The site on this adhesin from a Methylococcaceae bacterium posed a problem of mixed chemistry. Its strands presented hydrophobic side chains among acidic, basic and polar ones, with loops at the margins. A binder had to cover the greasy patches without leaving the neighboring charges buried and unpaired.

The target sequence was: MKSNLIKLTVASGLLLGYMGAVSAHDVLNQPIGATVGATDYFQVTCTTDGVATERLEVQVNDDTAGSSILSLQVKKGLVARNTTDPVGANGVFSPLVTINGGNGIYDVIVDKTTAAARQYDISFHCKSSAANGNIHTGTAISQKQNQ

The starting design, a 65-residue minibinder, was: EKYIIFINPVKDENGKEKLRIIIFNVDGGFFEIKLFDNITEVKDYLTELFNFTFETDDDIIYVLV

In silico complex, binder last:
């Protein structure tokens, strides 16, 4: 059978070589434009990987110095959280925020307080419950808006 | 329908203080960004939007940024 099933099997095998407990990562060096209304939008999808997702953990790091303050909001369903990096370019991520939204799609927004372009990083992790080992679950990110 | 509204005080390129509103439909899809001079304008806009879309205030969650 010369089929897409064989190609998928080989591709899956190669990707499994990188998949220890690595379901969630950073997106690094992301730009946000200078206009004061500029807003970046991402969706993070958490999925079962042996165990179900309990929560998404997320934080942001503003790579750019200056007086503009960069914030991240995350939501799922009726729950939303904000985290703010109060000092740009110090290499310190904002306080970690958590949405206990289970599997599914979380919306993530990045914004700022002044008309100044920024560069930033997002750290995001889909995690199982403590009862299920507090481990990374299936995690993907897609950017929906880059301003 | 339910909405989450993020409200963020900002300064524009001239240093003028404004409110930036990000409006999100809870089930995804709708995403709107607007700038207003003050909270009165925000309230007026949301009142008009609510009369079109909602029967109750429980359908809206406000998040101050």
């Amino acid at each position: 059978m010369k089929s897409n099933l064989i190609k998928l099997t080989v591709a899956s095998g190669l990707l499994l070589g990188y998949m220890g407990a690595v379901s969630a990562h950073d997106v690094l060096n992301q730009p946000i434009g200078a206009t004061v209304g500029a807003t970046d939008y991402f969706q993070v999808t958490c999925t079962t990987d042996g165990v179900a997702t309990e929560r998404l953990e997320v934080q942001v790091n503003d790579d750019t110095a200056g007086s503009s303050i960069l914030s991240l909001q995350v939501k799922k369903g009726l729950v939303a959280r904000n985290t703010t990096d109060p000092v740009g370019a110090n290499g310190v991520f904002s306080p970690l925020v958590t949405i206990n939204g289970g599997n599914g799609i979380y919306d993530v927004i990045v914004d700022k307080t002044t008309a100044a372009a920024r560069q930033y990083d997002i750290s995001f992790h889909c995690k199982s419950s403590a009862a299920n080992g507090n481990i990374h679950t299936g995690t993907a990110i897609s950017q929906k808006q880059n301003q | 329908e339910k909405y989450i509204i993020f409200i963020n005080p900002v300064k524009d390129e001239n240093g003028k203080e404004k409110l930036r509103i990000i409006i999100f439909n809870v089930d995804g899809g709708f995403f709107e960004i607007k700038l207003f001079d003050n909270i009165t304008e925000v309230k007026d806009y949301l009142t008009e939007l609510f009369n079109f879309t909602f029967e109750t205030d429980d359908d809206i969650i406000y998040v101050l940024v």

Every structure here, and every gain, loss or lack of change, was computed rather than measured. Each trial mutated the binder and was compared with the baseline, the best design up to that point.

Trial 1 made Gly29Arg + Ile33Val in the binder's third strand. Gly29 had no steady contact, while Ile33 rested on target Thr39. Predicted affinity was much lower. The binder shifted, with Val33 against target Gly37 and Arg29 only grazing target Tyr41, Gln43 and Ile105. In this pose, the arginine apparently found no partner for its charge.

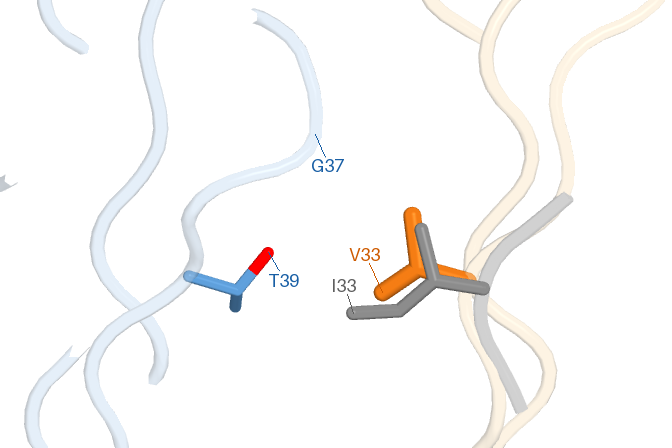
Ile33Val near target Gly37 and Thr39, with the old binder overlaid on the new pose, the old side chain gray, the new one orange and target residues blue. Throughout, dashed lines are the polar contacts of just the one model drawn; some don't hold up in repeat predictions, and the text doesn't count them.

Trial 2 combined Phe6Asn + Lys11Glu + Glu13Met. In the binder's first strand, Phe6 lay on target Gln73, Ala80 and Ile109, and Lys11 made a backbone-to-backbone hydrogen bond with target Thr113. The binder's loop residue Glu13 touched target Ala115. The set was predicted to impair binding severely, and no reliable pose emerged. Replacing an aromatic ring with a small polar amide over a partly hydrophobic patch was a plausible cause, though it was not isolated.

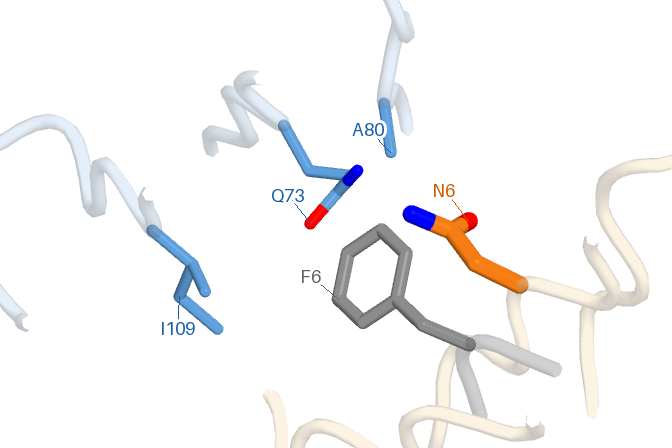
Phe6Asn with target Gln73, Ala80 and Ile109.

Trial 3 introduced Lys11Ile + Leu35Phe + Thr56Glu. Lys11 held its backbone bond to target Thr113, third-strand Leu35 touched target Val36, and Thr56 sat in a loop without steady contact. Predicted affinity was higher, and this became the baseline. Ile11 kept the backbone bond, Phe35 covered target Val36 and Gly37, and Glu56 still had no partner. The binder's Glu13 now packed against target Val36 and hydrogen-bonded to its backbone, while binder Val65 reached target Asn82. Isoleucine's preference for strands and phenylalanine's broader surface may both have helped.

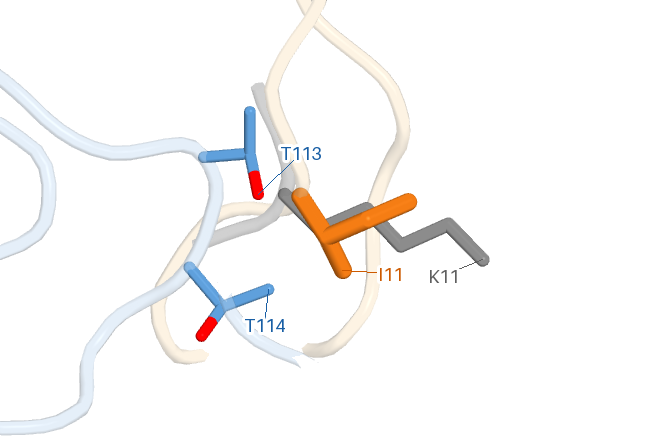
Lys11Ile with target Thr113 and Thr114.

Trial 4 tested Glu13Tyr + Phe24Ala. Glu13 engaged target Val36 and Ala115, and second-strand Phe24 spanned target Tyr41, Lys75, Asp107 and Ile109. The pair was predicted to diminish binding greatly. Tyr13 merely brushed target Ala115, and Ala24 reached only target Lys75. Binder Asn25 gained a backbone bond to that lysine, but binder Arg20 lost its bond to the backbone of target Lys112, and binder Phe31 left target Thr39. Removing a central ring and a loop hydrogen bond together probably cost too much.

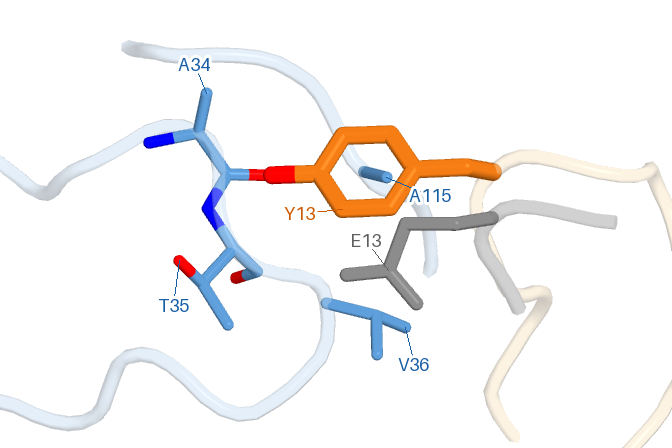
Glu13Tyr with target Ala34, Thr35, Val36 and Ala115.

In trial 5, Glu13Val + Phe31Gln replaced the same glutamate and a third-strand ring that lay on target Thr39 and Tyr41. Predicted affinity fell sharply. Val13 retained only target Ala115, and Gln31 made no lasting contact. Binder Phe30 took up target Tyr41, but binder Phe6, Val10 and Val65 each lost some packing. Valine's side chain cannot hydrogen-bond and glutamine offers no aromatic face, so either mutation could have loosened the interface.

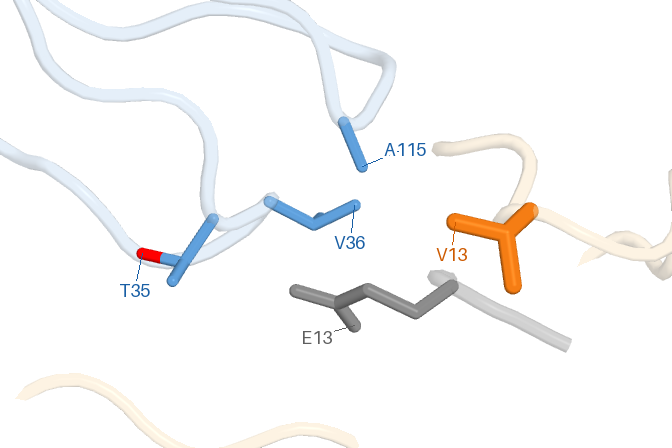
Glu13Val with target Thr35, Val36 and Ala115.

Trial 6 paired Ile33Leu + Val65Gln. Ile33 touched target Thr39, and the binder's C-terminal Val65 sat against target Gln73 and Asn82. These mutations were predicted to impair binding heavily. The binder moved, placing Leu33 on target Gly37 and leaving Gln65 in faint contact with target Ile69, Thr84 and Thr113. Binder Phe31 and Ile61 came away from target Thr39 and Leu78, respectively. The altered side-chain shapes may have fitted the earlier pose poorly.

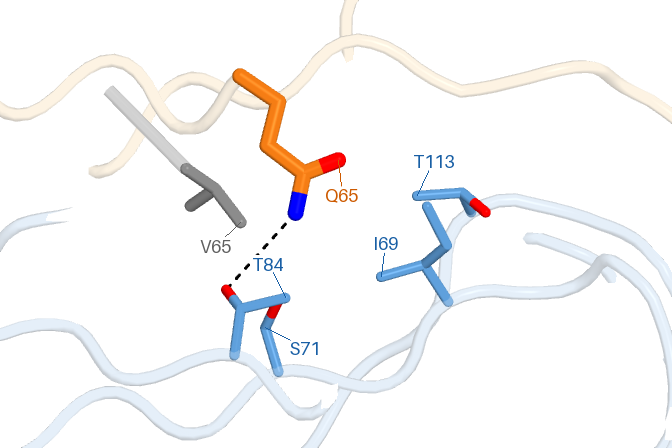
Val65Gln with target Ile69, Ser71, Thr84 and Thr113, the old binder overlaid on the new pose.

Trial 7 made Ile4Leu + Asn8Gln + Arg20Ile. In the first strand, Ile4 packed against target Lys75, Leu78 and Ala80, while Asn8 skimmed target Asp111, Lys112 and Thr113. Second-strand Arg20 formed a salt bridge with target Asp111 and a hydrogen bond to the backbone of target Lys112. Predicted affinity was far lower, and the complex could not be modelled with confidence. The first two mutations were conservative, so suspicion fell mainly on Arg20Ile, which removed the aspartate's positive partner.

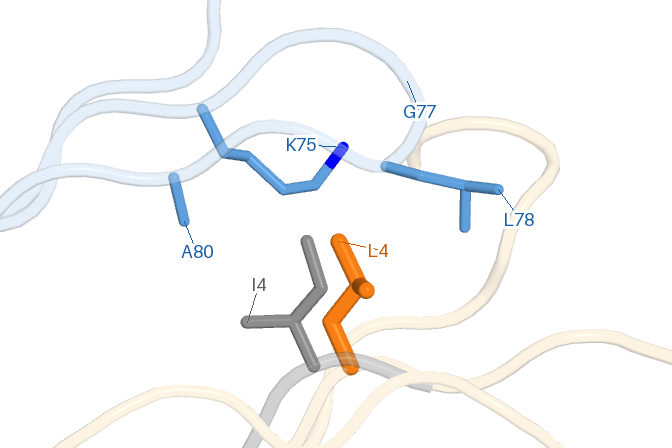
Ile4Leu with target Lys75, Gly77, Leu78 and Ala80, the variant overlaid on the earlier pose.

Trial 8 changed the C-terminus with Leu64Phe + Val65Ala. Leu64 had no steady contact, and Val65 lay against target Gln73 and Asn82. The change was predicted to diminish binding. Ala65 hardly reached those residues, and Phe64 only grazed target Asn82. Alanine was probably too short to replace valine's packing, and the new ring seemed to offer little in return.

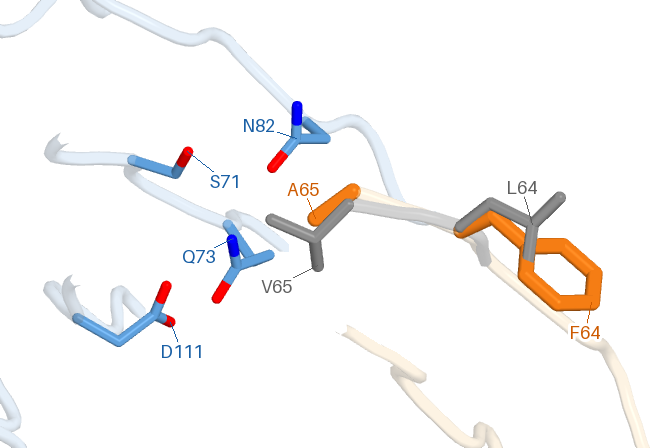
Leu64Phe + Val65Ala with target Ser71, Gln73, Asn82 and Asp111.

Trial 9 applied Gly29Arg + Ile33Val again, now to the baseline from trial 3. Gly29 lightly touched target Tyr41, and Ile33 rested on target Thr39. This time the pair was predicted to boost binding, and it was carried forward. Arg29 formed a salt bridge with target Asp107, packed on target Ile105 and hydrogen-bonded to its backbone. Val33 only brushed target Gly37 and Thr39, making the arginine the likelier contributor. The contrast with trial 1 suggested that the intervening mutations helped hold a pose in which it could reach its partners.

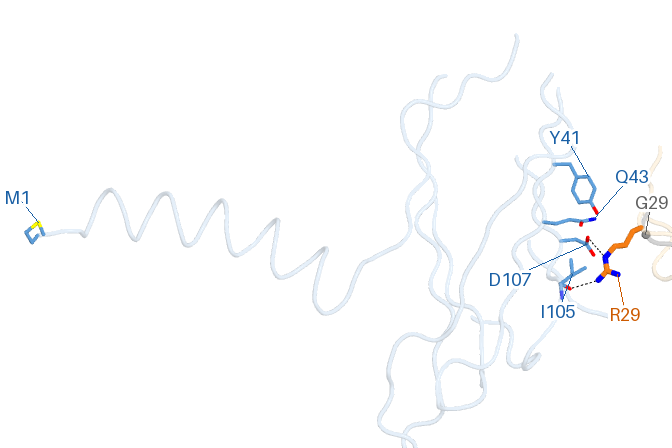
Gly29Arg with target Met1, Tyr41, Gln43, Ile105 and Asp107.

Trial 10 combined Asn8Lys + Phe31Leu + Leu49Asn. Asn8 skimmed target Asp111, Lys112 and Thr113, Phe31 covered target Thr39, Tyr41 and Gln145, and Leu49 sat in the binder's helix without steady contact. Predicted affinity dropped steeply. Lys8 gained a salt bridge to target Asp111 and a hydrogen bond to target Ser71, but neither Leu31 nor Asn49 held the target. Binder Arg29 lost its salt bridge and hydrogen bond, and binder Arg20 its bond to target Lys112. Losing the ring may have unseated the third strand, and a polar residue at 49 may have disturbed the fold.

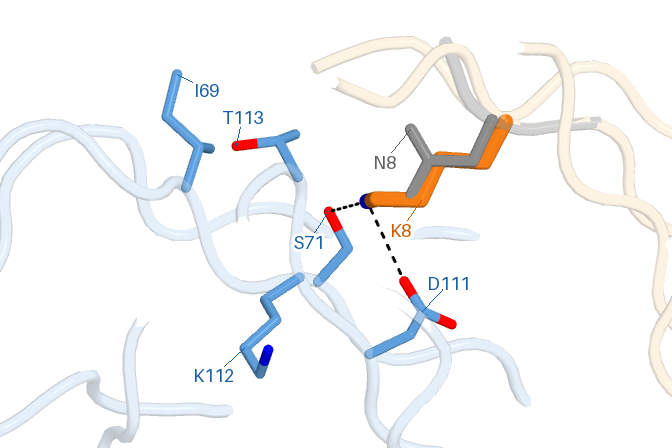
Asn8Lys with target Ile69, Ser71, Asp111, Lys112 and Thr113.

Trial 11 tested Arg29Pro + Phe31Leu + Glu56Asp. Arg29 engaged target Ile105 and Asp107, Phe31 covered target Thr39, Tyr41 and Gln145, and Glu56 had no partner. Predicted affinity was lower. Pro29 just brushed target Tyr41, while Leu31 and Asp56 made no steady contact, and binder Ile4 left target Leu78. Binder Phe30 settled on target Tyr41 and binder Val26 gained a backbone bond to target Lys75, perhaps cushioning the loss of the salt bridge and ring.

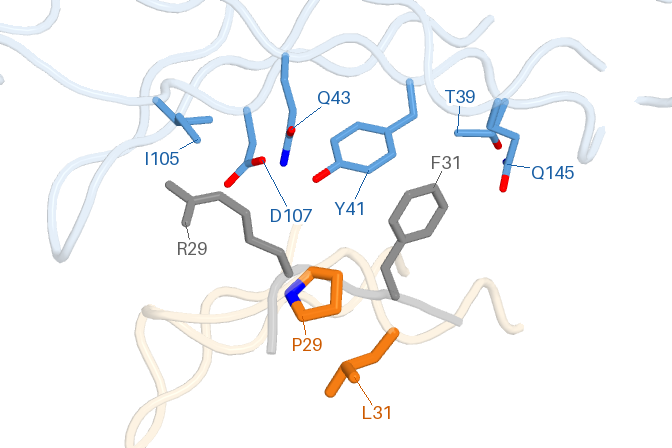
Arg29Pro + Phe31Leu with target Thr39, Tyr41, Gln43, Ile105, Asp107 and Gln145.

Trial 12 made Ile23Ala + Tyr62Ile, in the second and fourth strands, where neither residue steadily touched the target. Predicted affinity was essentially unchanged, so the baseline stayed. The replacements also made no contact, which probably explained the tolerance, although binder Phe31 slipped off target Gln145.

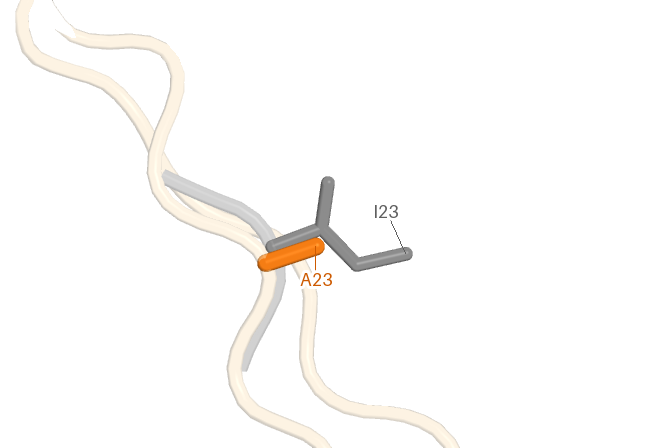
Ile23Ala, with no target residue close enough to be drawn.

Trial 13 introduced Lys2Arg + Phe24Arg + Phe31Glu. Lys2 touched target Leu78, Phe24 spanned target Tyr41, Lys75, Asp107 and Ile109, and Phe31 covered target Thr39, Tyr41 and Gln145. The combination was predicted to impair binding drastically, and it yielded no dependable pose. Both rings around target Tyr41 had become charged side chains, which are costly to bury and probably could not replace the aromatic packing.

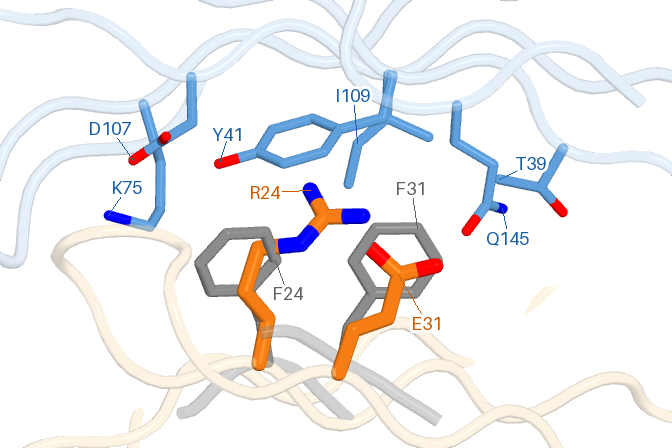
Phe24Arg + Phe31Glu with target Thr39, Tyr41, Lys75, Asp107, Ile109 and Gln145, the variant overlaid on the earlier pose.

Trial 14 paired Asn8Lys + Tyr62Ile. Asn8 lightly touched target Asp111, Lys112 and Thr113, and Tyr62 had no steady contact. Predicted affinity stayed about level, and the baseline was retained. Ile62 remained uninvolved. Lys8 again bonded to target Ser71 and Asp111, while binder Arg20 again lost its bond to target Lys112. The two positive side chains may have competed for one site, cancelling any gain. This also suggested that Asn8Lys alone did not explain trial 10.

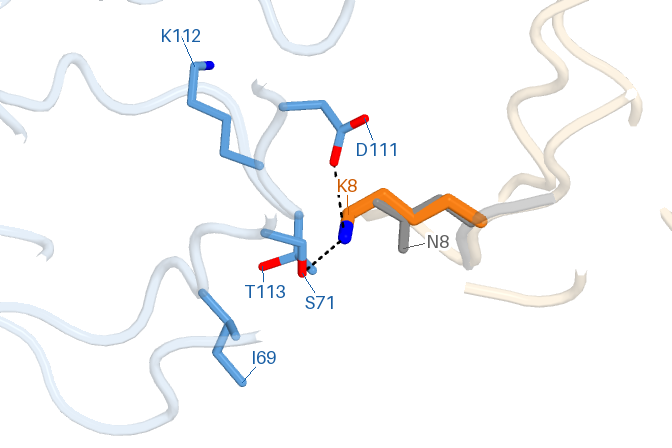
Asn8Lys with target Ile69, Ser71, Asp111, Lys112 and Thr113.

Trial 15 made Phe31Leu + Asp59Gly. Phe31 lay on target Thr39, Tyr41 and Gln145, and Asp59 sat in a loop without steady contact. Predicted affinity was much lower. Gly59 made no contact, yet Leu31 packed against target Thr39, Tyr41 and Ile109, and binder Ile22 reached target Asp111. Binder Ile61 and Val65 lost target Leu78 and Gln73, respectively. These contacts did not readily explain so large a drop, though glycine may have loosened the approach to the fourth strand.

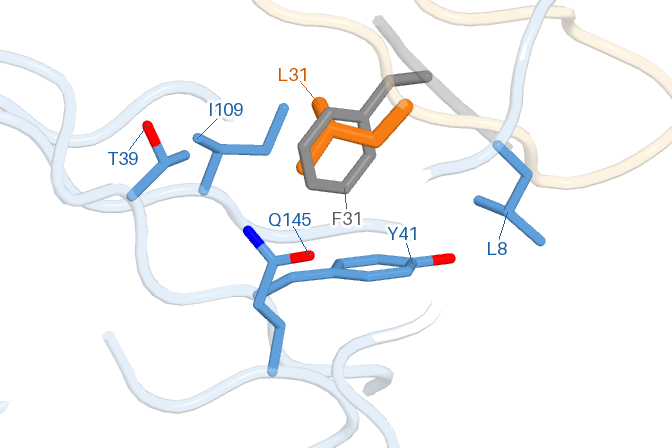
Phe31Leu with target Leu8, Thr39, Tyr41, Ile109 and Gln145, the old binder overlaid on the new pose.

Trial 16 altered the third strand with Arg29Glu + Phe30Lys + Phe31Leu. Arg29 engaged target Ile105 and Asp107, Phe30 had no steady contact, and Phe31 covered target Thr39, Tyr41 and Gln145. The trio was predicted to diminish binding greatly. Glu29 only grazed target Tyr41, Gln43 and Lys144, Lys30 found no partner, and Leu31 barely reached target Thr39, Ile109 and Gln145. Binder Ile11 gained packing on target Thr114, but reversing the charge near target Asp107 and removing the ring probably outweighed it.

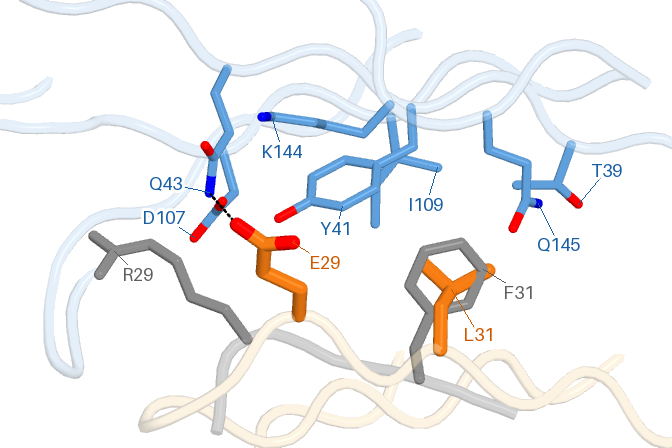
Arg29Glu + Phe31Leu with target Thr39, Tyr41, Gln43, Asp107, Ile109, Lys144 and Gln145.

The best design overall came from trial 9 and carried Lys11Ile + Gly29Arg + Ile33Val + Leu35Phe + Thr56Glu. Its interface was modelled with confidence, and its predicted affinity was far higher than that of the starting design.

Its sequence was: EKYIIFINPVIDENGKEKLRIIIFNVDGRFFEVKFFDNITEVKDYLTELFNFTFEEDDDIIYVLV

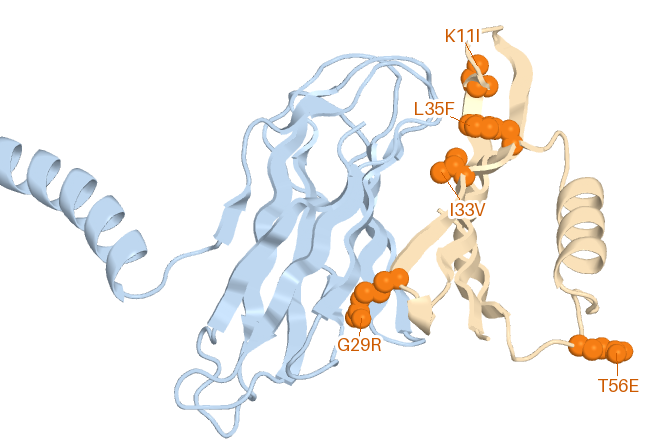
The whole final complex, with the target pale blue, the binder pale orange and side chains that differ from the start shown as orange spheres.

Since mutations always came in groups, the lessons for single positions remained inferences. The predictions favored an aromatic center, with binder Phe6, Phe24 and Phe31 covering the target surface around Ala80, Ile109 and Tyr41. They favored arginines at binder positions 20 and 29, paired with target Asp111 and Asp107 and bonded to nearby backbone. Along the target's loops, they favored Glu13 and Phe35 against target Val36, and a strand residue such as Ile11 bonded through its backbone to target Thr113. Branched hydrophobic residues completed the rim, with binder Ile4 and Ile61 on target Leu78 and binder Val65 on target Gln73 and Asn82.

The predictions argued against replacing the central rings with smaller or charged side chains, even leucine at binder position 31, and against removing either arginine, replacing Glu13, or shortening or enlarging Val65. An extra positive charge near target Asp111 brought no predicted gain. The favored binder covered the hydrophobic patches with rings and gave each of the two target aspartates one well-placed positive partner.